# Exploring a minibinder for thiamine-phosphate synthase

The target is thiamine-phosphate synthase from Bacteroidota.

Target sequence: MIDTLQYITQGNSPQDHIDNLFKACNYGIKWVQLRVKNTDDATVLNTAIKAREITNEYGVKLIINDHYKIAKEVQADGVHLGKTDACPLLAREYLGNDFIIGGTANTLEDCRVLLEKKVDYIGLGPYQFTETKKNLSPVLGVKGYRDILKELKTKTPIIAIGGIALNDVAAILKTGVYGIAVSGVITSNMSSIKEFQDILKATYLSE

Starting binder: MSRRRRRRLKALGLRLLRLLVEHGKSEIKKDPARRAEFRELFRAVRGNSGWMKRRFPIHFEAFSEIYKEIQ

This is the structural model for those sequences.
């Protein structure tokens, strides 16, 4: 249902996020998260309206970061909730069963909490260091994903995130993750969307 | 309700939301062009108000309020 590749937007302004989202859609992304930080709710709403319009035109799934009430108003496909955002159970109560709810995890224990709260996917990271986010959580690496997934034994999609480059994808998928989320690499080079999609497809077919 | 009708109602709701967010209630009521566009859009959804309120729970009452004032 959800794709194996999620693009998470970046930008210095709400308009940058929209421009990058539009480009990603034109390059064939199928699943995007609009992640606009450090601005007021009115600006987030306006940006989400524009994002929904673009993603509707391209048939792309839209996830809103944090703002689950705005996700409902713009009829997004879902919401992604970080550790300091609302509880997934409260978001589910507001959104109902038709919306995708994803959650952030950095550890096995985080994953267990999210599973108990019945999220639709888990963004588990960081795979390695990334410049775009200050994070005190330990880097997982391939070994971290393997160890956590072995213990979880869940059918819930695990999406690897944090500093993933093209040549990392095959090893990460062998750990049993469902897919990956990428931000900076795609933002810097939109043509990499196709390259990520090709590697993901080739890796799944070999299994 | 059919999948086609749901898509149409969502699209109409998003257009109403865009008008409200871009212009505000006051400008929609006072500008003849915006008022006419809003009226036309809301008339297209008002037969499905229960469903619309569930899909646009924050803004649907504002849509309805504006419509009553420009009707």
């Amino acid at each position: 249902m959800i794709d194996t590749l999620q693009y998470i937007t970046q930008g210095n302004s709400p308009q940058d996020h929209i421009d990058n989202l539009f480009k990603a859609c034109n390059y064939g992304i199928k699943w995007v998260q609009l992640r606009v930080k450090n601005t007021d709710d009115a600006t987030v709403l306006n940006t989400a309206i524009k994002a929904r319009e673009i993603t509707n035109e391209y048939g792309v799934k839209l996830i809103i970061n944090d703002h689950y009430k705005i996700a409902k108003e713009v009829q997004a496909d879902g919401v992604h909730l970080g550790k300091t955002d609302a509880c997934p159970l409260l978001a589910r109560e507001y959104l109902g069963n038709d919306f995708i709810i994803g959650g952030t995890a950095n550890t096995l224990e985080d994953c267990r909490v999210l599973l108990e709260k019945k999220v639709d996917y888990i963004g588990l990271g960081p795979y390695q260091f990334t410049e775009t986010k200050k994070n005190l959580s330990p880097v997982l690496g391939v070994k971290g994903y393997r160890d956590i997934l072995k213990e979880l034994k869940t059918k819930t999609p695990i999406i690897a995130i944090g500093g993933i480059a093209l040549n990392d994808v095959a090893a990460i998928l062998k750990t049993g993750v469902y897919g990956i989320a990428v931000s900076g690499v795609i933002t810097s080079n939109m043509s990499s969307i196709k390259e990520f999609q090709d590697i993901l497809k080739a890796t799944y077919l070999s299994e | 309700m059919s999948r086609r009708r749901r898509r149409r109602l969502k699209a109409l709701g998003l257009r109403l939301l865009r008008l409200l967010v871009e212009h505000g209630k006051s400008e929609i009521k006072k500008d003849p062009a915006r008022r006419a566009e809003f009226r036309e859009l809301f008339r297209a959804v008002r037969g499905n108000s229960g469903w619309m309120k569930r899909r646009f729970p924050i803004h649907f009452e504002a849509f309805s309020e504006i419509y009553k004032e420009i009707q």

Every structure and binding outcome described here is a computational prediction, with no measurement behind it.

## L14Y

Is predicted binding better after L14Y? No, it is far worse. On the binder's first helix, L14 nestles against the target's I49, R52 and E53. With tyrosine, the binder has no reliable placement, suggesting that the ring is too bulky here. The starting design remains the incumbent, the best so far.

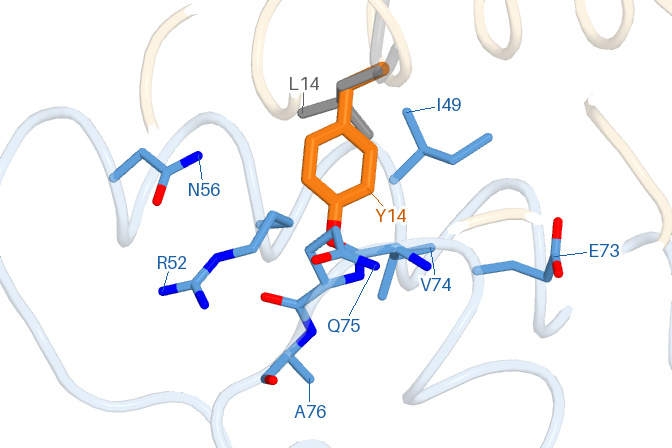
L14Y laid onto the incumbent's pose, with the old side chain gray, the new one orange and target residues, including I49, R52 and V74, blue. These views use one predicted model apiece and draw its polar contacts as dashes; only those that persist from model to model count as bonds in the text.

## V21L and P57A

Would a candidate with V21L and P57A be expected to bind better or worse than the incumbent? Far worse. Binder V21 rests on the target's L45, N46 and I49, while P57, in a binder loop, meets target K72. The candidate finds no convincing pose. Leucine may crowd its patch, or losing proline may loosen the loop.

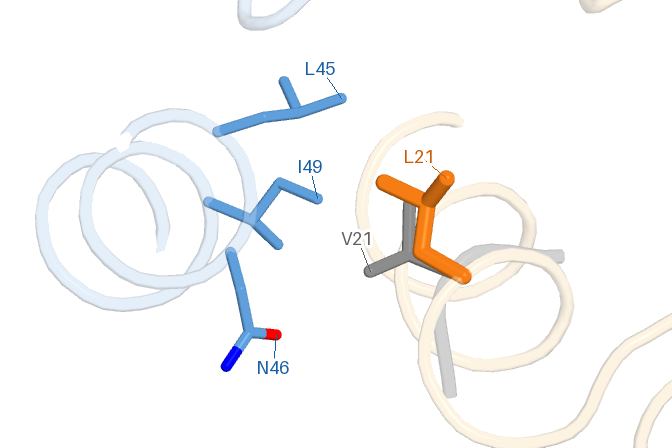
V21L beside target residues L45, N46 and I49.

## L14F and I58R

Do L14F and I58R compromise predicted binding? Yes, severely. Another ring replaces L14, while arginine replaces a loop isoleucine that lies against the target's K69 and E73. The modelled complex is too uncertain to read new contacts from, and either replacement could be responsible.

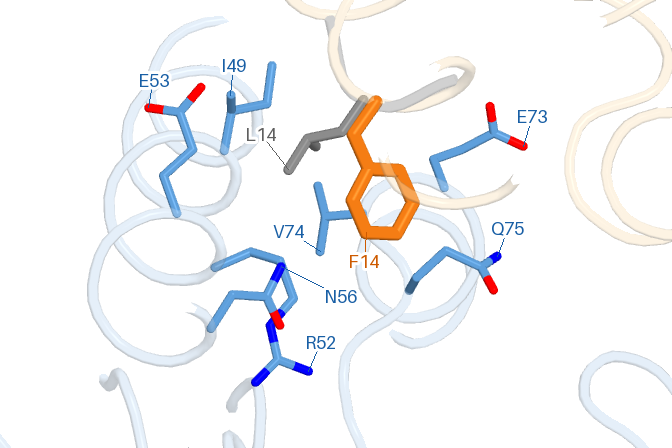
L14F laid onto the incumbent's pose, near target residues including I49, R52 and E53.

## I58R

With I58R alone, is the binder predicted to become less sticky? Yes, much less. Binder I58 leans on target K69 and E73, and its backbone hydrogen-bonds to E73. Arginine might seem a natural partner for that glutamate, yet it leaves the docking uncertain. Repulsion from K69 or the loss of compact hydrophobic packing could explain why.

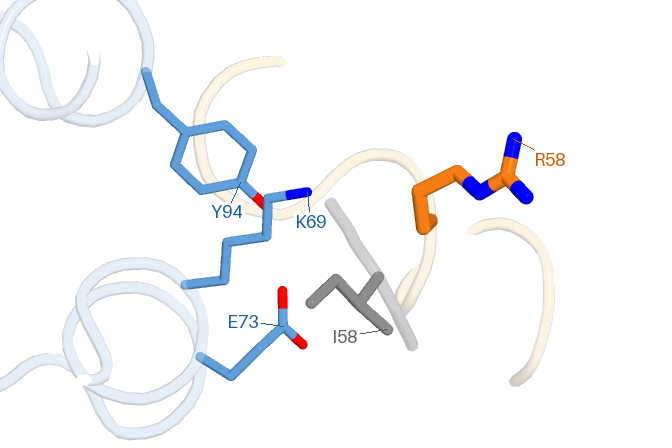
I58R laid onto the incumbent's pose, beside target K69, E73 and Y94.

## S49E and R55M

Is modelled binding better after S49E and R55M? Better, yes, and this candidate becomes the incumbent. Both positions lie on the binder's fourth helix, where 49 has no lasting target contact before or after. M55 gives up arginine's side-chain hydrogen bond to target Q75 but keeps the backbone bond and the packing.

Elsewhere, binder R7 and K10 engage target N56, while binder V21 and F56 lose some packing. Reducing positive charge may suit a site lined by the target's K69 and K72, though neither replacement can take sole credit.

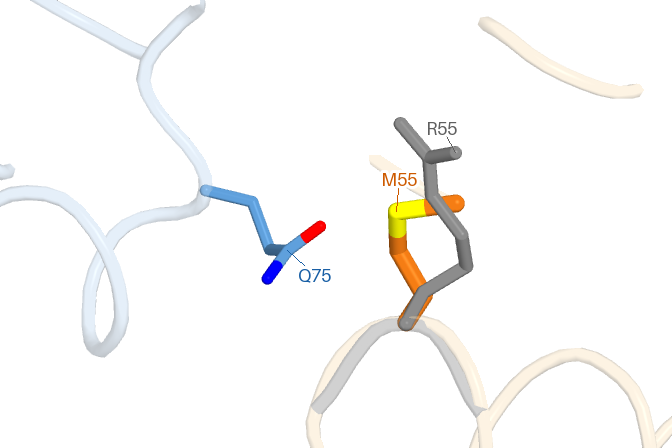
R55M beside target Q75, with the old binder laid onto the new pose.

## L17D

Would L17D be predicted to bind better or worse than the incumbent? Much worse. Binder L17, on the first helix, covers the target's hydrophobic I49. With aspartate, no dependable pose emerges, plausibly because a negative charge is costly to bury there, close to target E73.

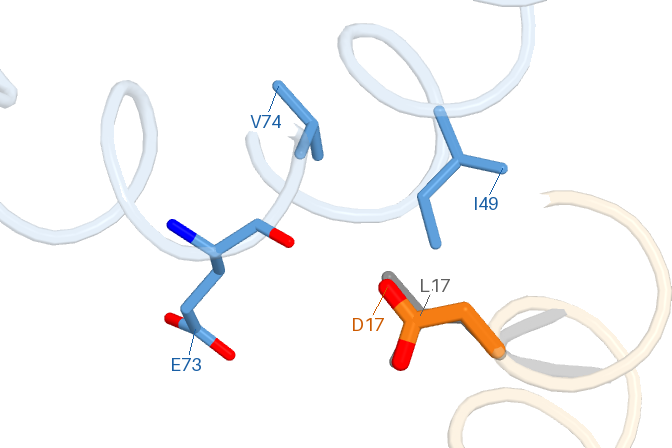
L17D laid onto the incumbent's pose, beside target I49, E73 and V74.

## L14H and E22D

Do L14H and E22D compromise computed binding? Yes, they do. In the incumbent, L14 contacts target R52, E53 and V74. Histidine trades V74 for I49 and adds a hydrogen bond to E53, while binder position 22 only grazes target N46 either way. The new bond may not repay the burial of a polar ring, though E22D could contribute too.

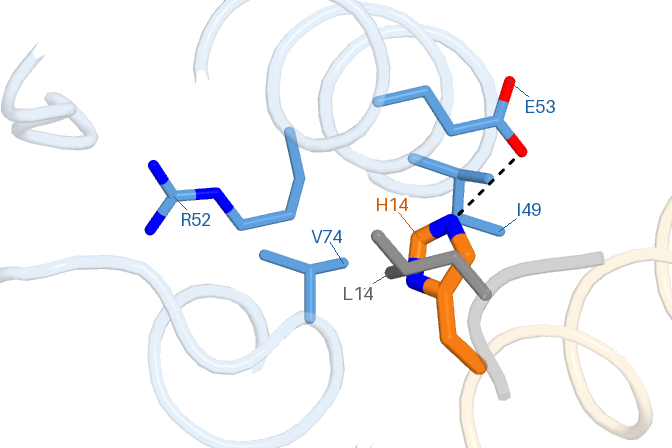
L14H among target residues I49, R52, E53 and V74.

## M55K

Does M55K make the binder less sticky in the prediction? Yes, by a wide margin. Lysine keeps methionine's packing and backbone hydrogen bond with target Q75, so the local contacts do not explain the drop. Binder K10, however, loses its contact with target N56 and its bond to the Q75 backbone. Positive charge at 55 may be unwelcome.

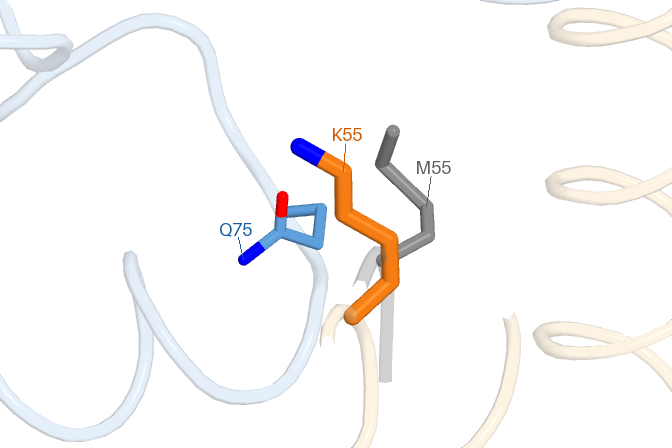
M55K beside target Q75.

## R34K

Is predicted binding better after R34K, or not? It is better, and the replacement joins S49E and R55M in the incumbent. Neither arginine nor lysine at this third-helix position holds on to the target. Binder R18 gains packing against target K50, but the contacts offer no clear link between that and the replacement.

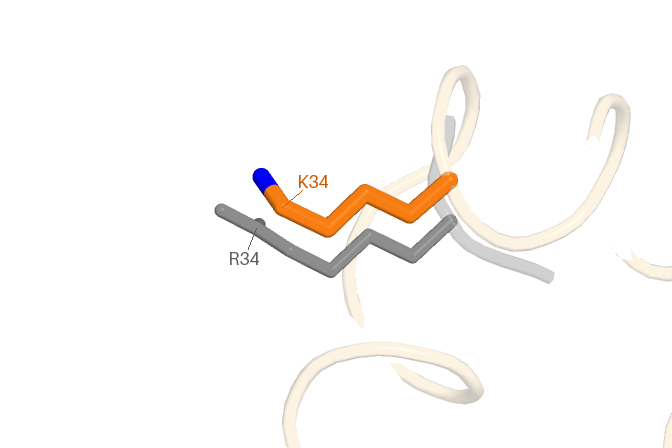
R34K, with no target residue close enough to be drawn.

## V21F

Should we expect V21F to bind better or worse than the incumbent? Far worse. Binder V21 sits against target L45 and I49, and phenylalanine also reaches A42 and N46. Touching more of the target need not mean fitting it better. Together with the candidate containing V21L, this suggests a spot sized for a small side chain.

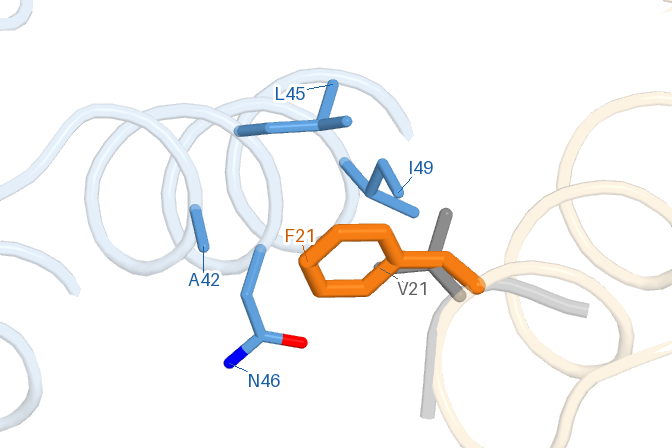
V21F against target A42, L45, N46 and I49.

## K10Q

Does K10Q compromise modelled binding? Yes, heavily. On the first helix, binder K10 lies along target N56 and Q75 and hydrogen-bonds to the Q75 backbone. Glutamine removes a positive charge near target R52, but only brushes these residues. In this setting, lysine's reach appears to outweigh the repulsion.

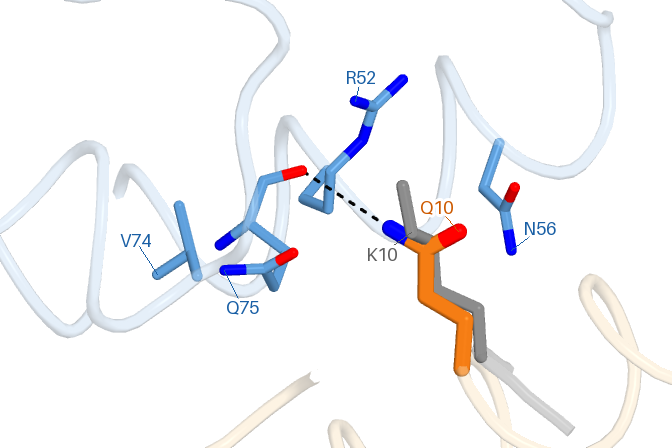
K10Q near target R52, N56, V74 and Q75.

## L14H and E22A

With L14H and E22A, is the binder expected to be less sticky? Yes, far less. H14 again trades target V74 for I49, this time without a hydrogen bond to E53. Alanine loses binder E22's faint contact with target N46 and K50. The drop exceeds that of the earlier histidine candidate, but the incumbent has also changed, so E22A cannot be singled out.

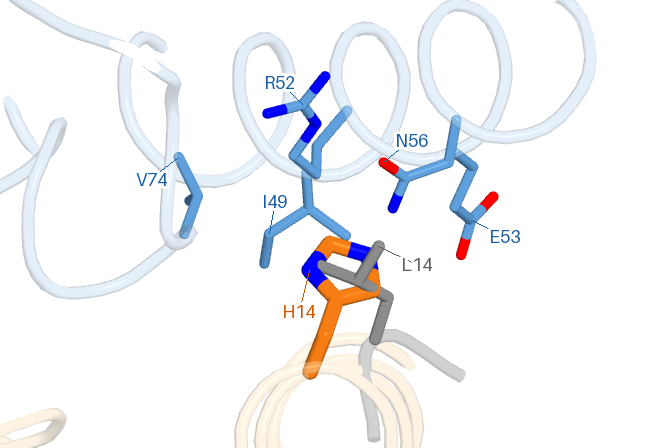
L14H among target I49, R52, E53, N56 and V74.

## A11Q and L17F

Is computed binding better after A11Q and L17F? No, it is much worse. Binder A11 only skims target N56, whereas L17 presses against target I49. The candidate has no trustworthy pose. Crowding by the ring at 17 is a plausible cause, although A11Q is not tested alone.

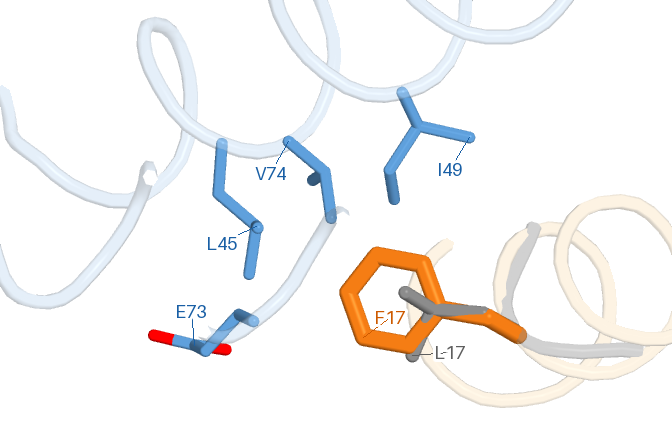
L17F laid onto the incumbent's pose, beside target L45, I49, E73 and V74.

## R5E and A11W

Would a candidate with R5E and A11W be predicted to bind better or worse? Better, so both replacements enter the incumbent. Neither new first-helix residue makes a stable target contact. Instead, binder L14, L17 and V21 gain packing on target I49, E73 and N46, respectively. Binder R7 lets go of target N56, and binder K10 no longer sits near target R52. The helix may be settling differently, but which replacement drives that is unresolved.

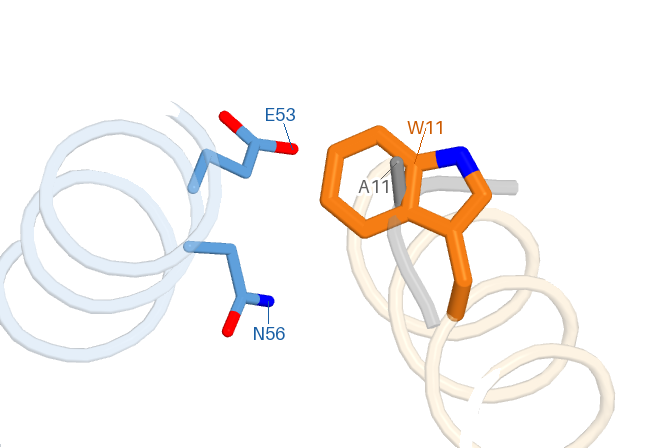
A11W with target E53 and N56.

## K10Q and M55Q

Do K10Q and M55Q compromise predicted binding? No, the candidate roughly matches the incumbent, which stays. Binder Q10 keeps lysine's packing on target Q75 and adds a hydrogen bond to it. Binder Q55 retains the backbone bond to Q75 but loses methionine's packing. K10Q may be tolerated now because this incumbent's K10 already lacks its earlier hold on N56 and the Q75 backbone, though M55Q could also compensate.

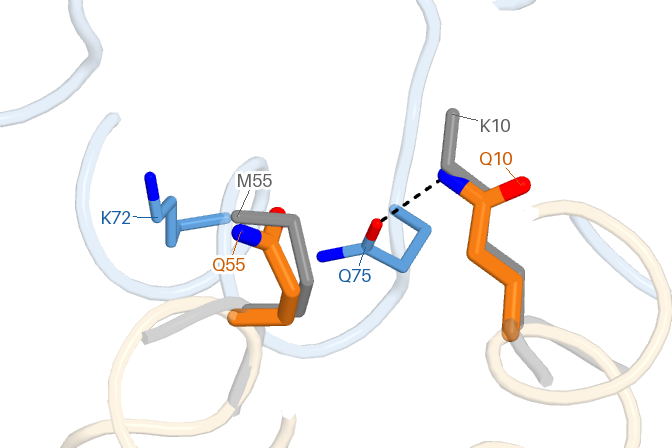
M55Q and K10Q with target K72 and Q75.

## The final design

The best design carries R5E, A11W, R34K, S49E and R55M. Its interface is confidently modelled, and it is predicted to bind far better than the start.

Final sequence: MSRRERRRLKWLGLRLLRLLVEHGKSEIKKDPAKRAEFRELFRAVRGNEGWMKRMFPIHFEAFSEIYKEIQ

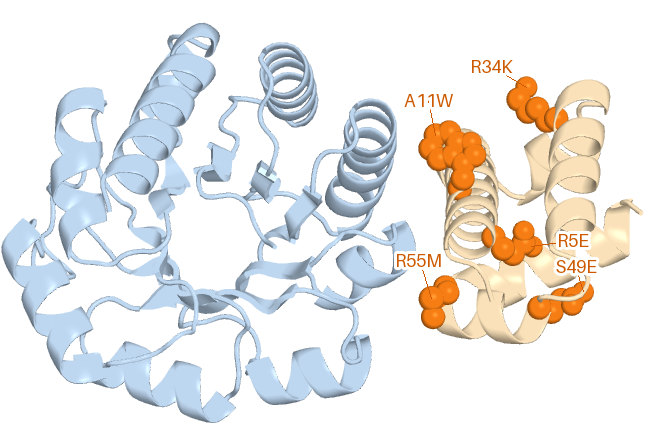
The final complex, with the target pale blue, the binder pale orange and side chains that differ from the start as orange spheres.

## What this target wants from a binder

The predictions favor a stripe of aliphatic side chains on the binder's first helix, with L14, L17 and V21 gathered around target I49. Beside them, binder R18 forms a salt bridge with target E53.

Binder residues 55 to 59 provide a second anchor along target K72, E73 and Q75, combining packing with backbone hydrogen bonds. Isoleucine is favored over arginine at 58, and an uncharged side chain such as methionine appears to suit 55. Position 10 seems to need a long polar side chain that reaches target Q75, with lysine the safer choice.

The predictions argue against rings at binder positions 14, 17 and 21, aspartate at 17, and positive charge at 55 or 58, although some of that evidence comes from paired replacements. They also favor looking beyond the interface, since every improving candidate changes at least one position that has no lasting contact with the target.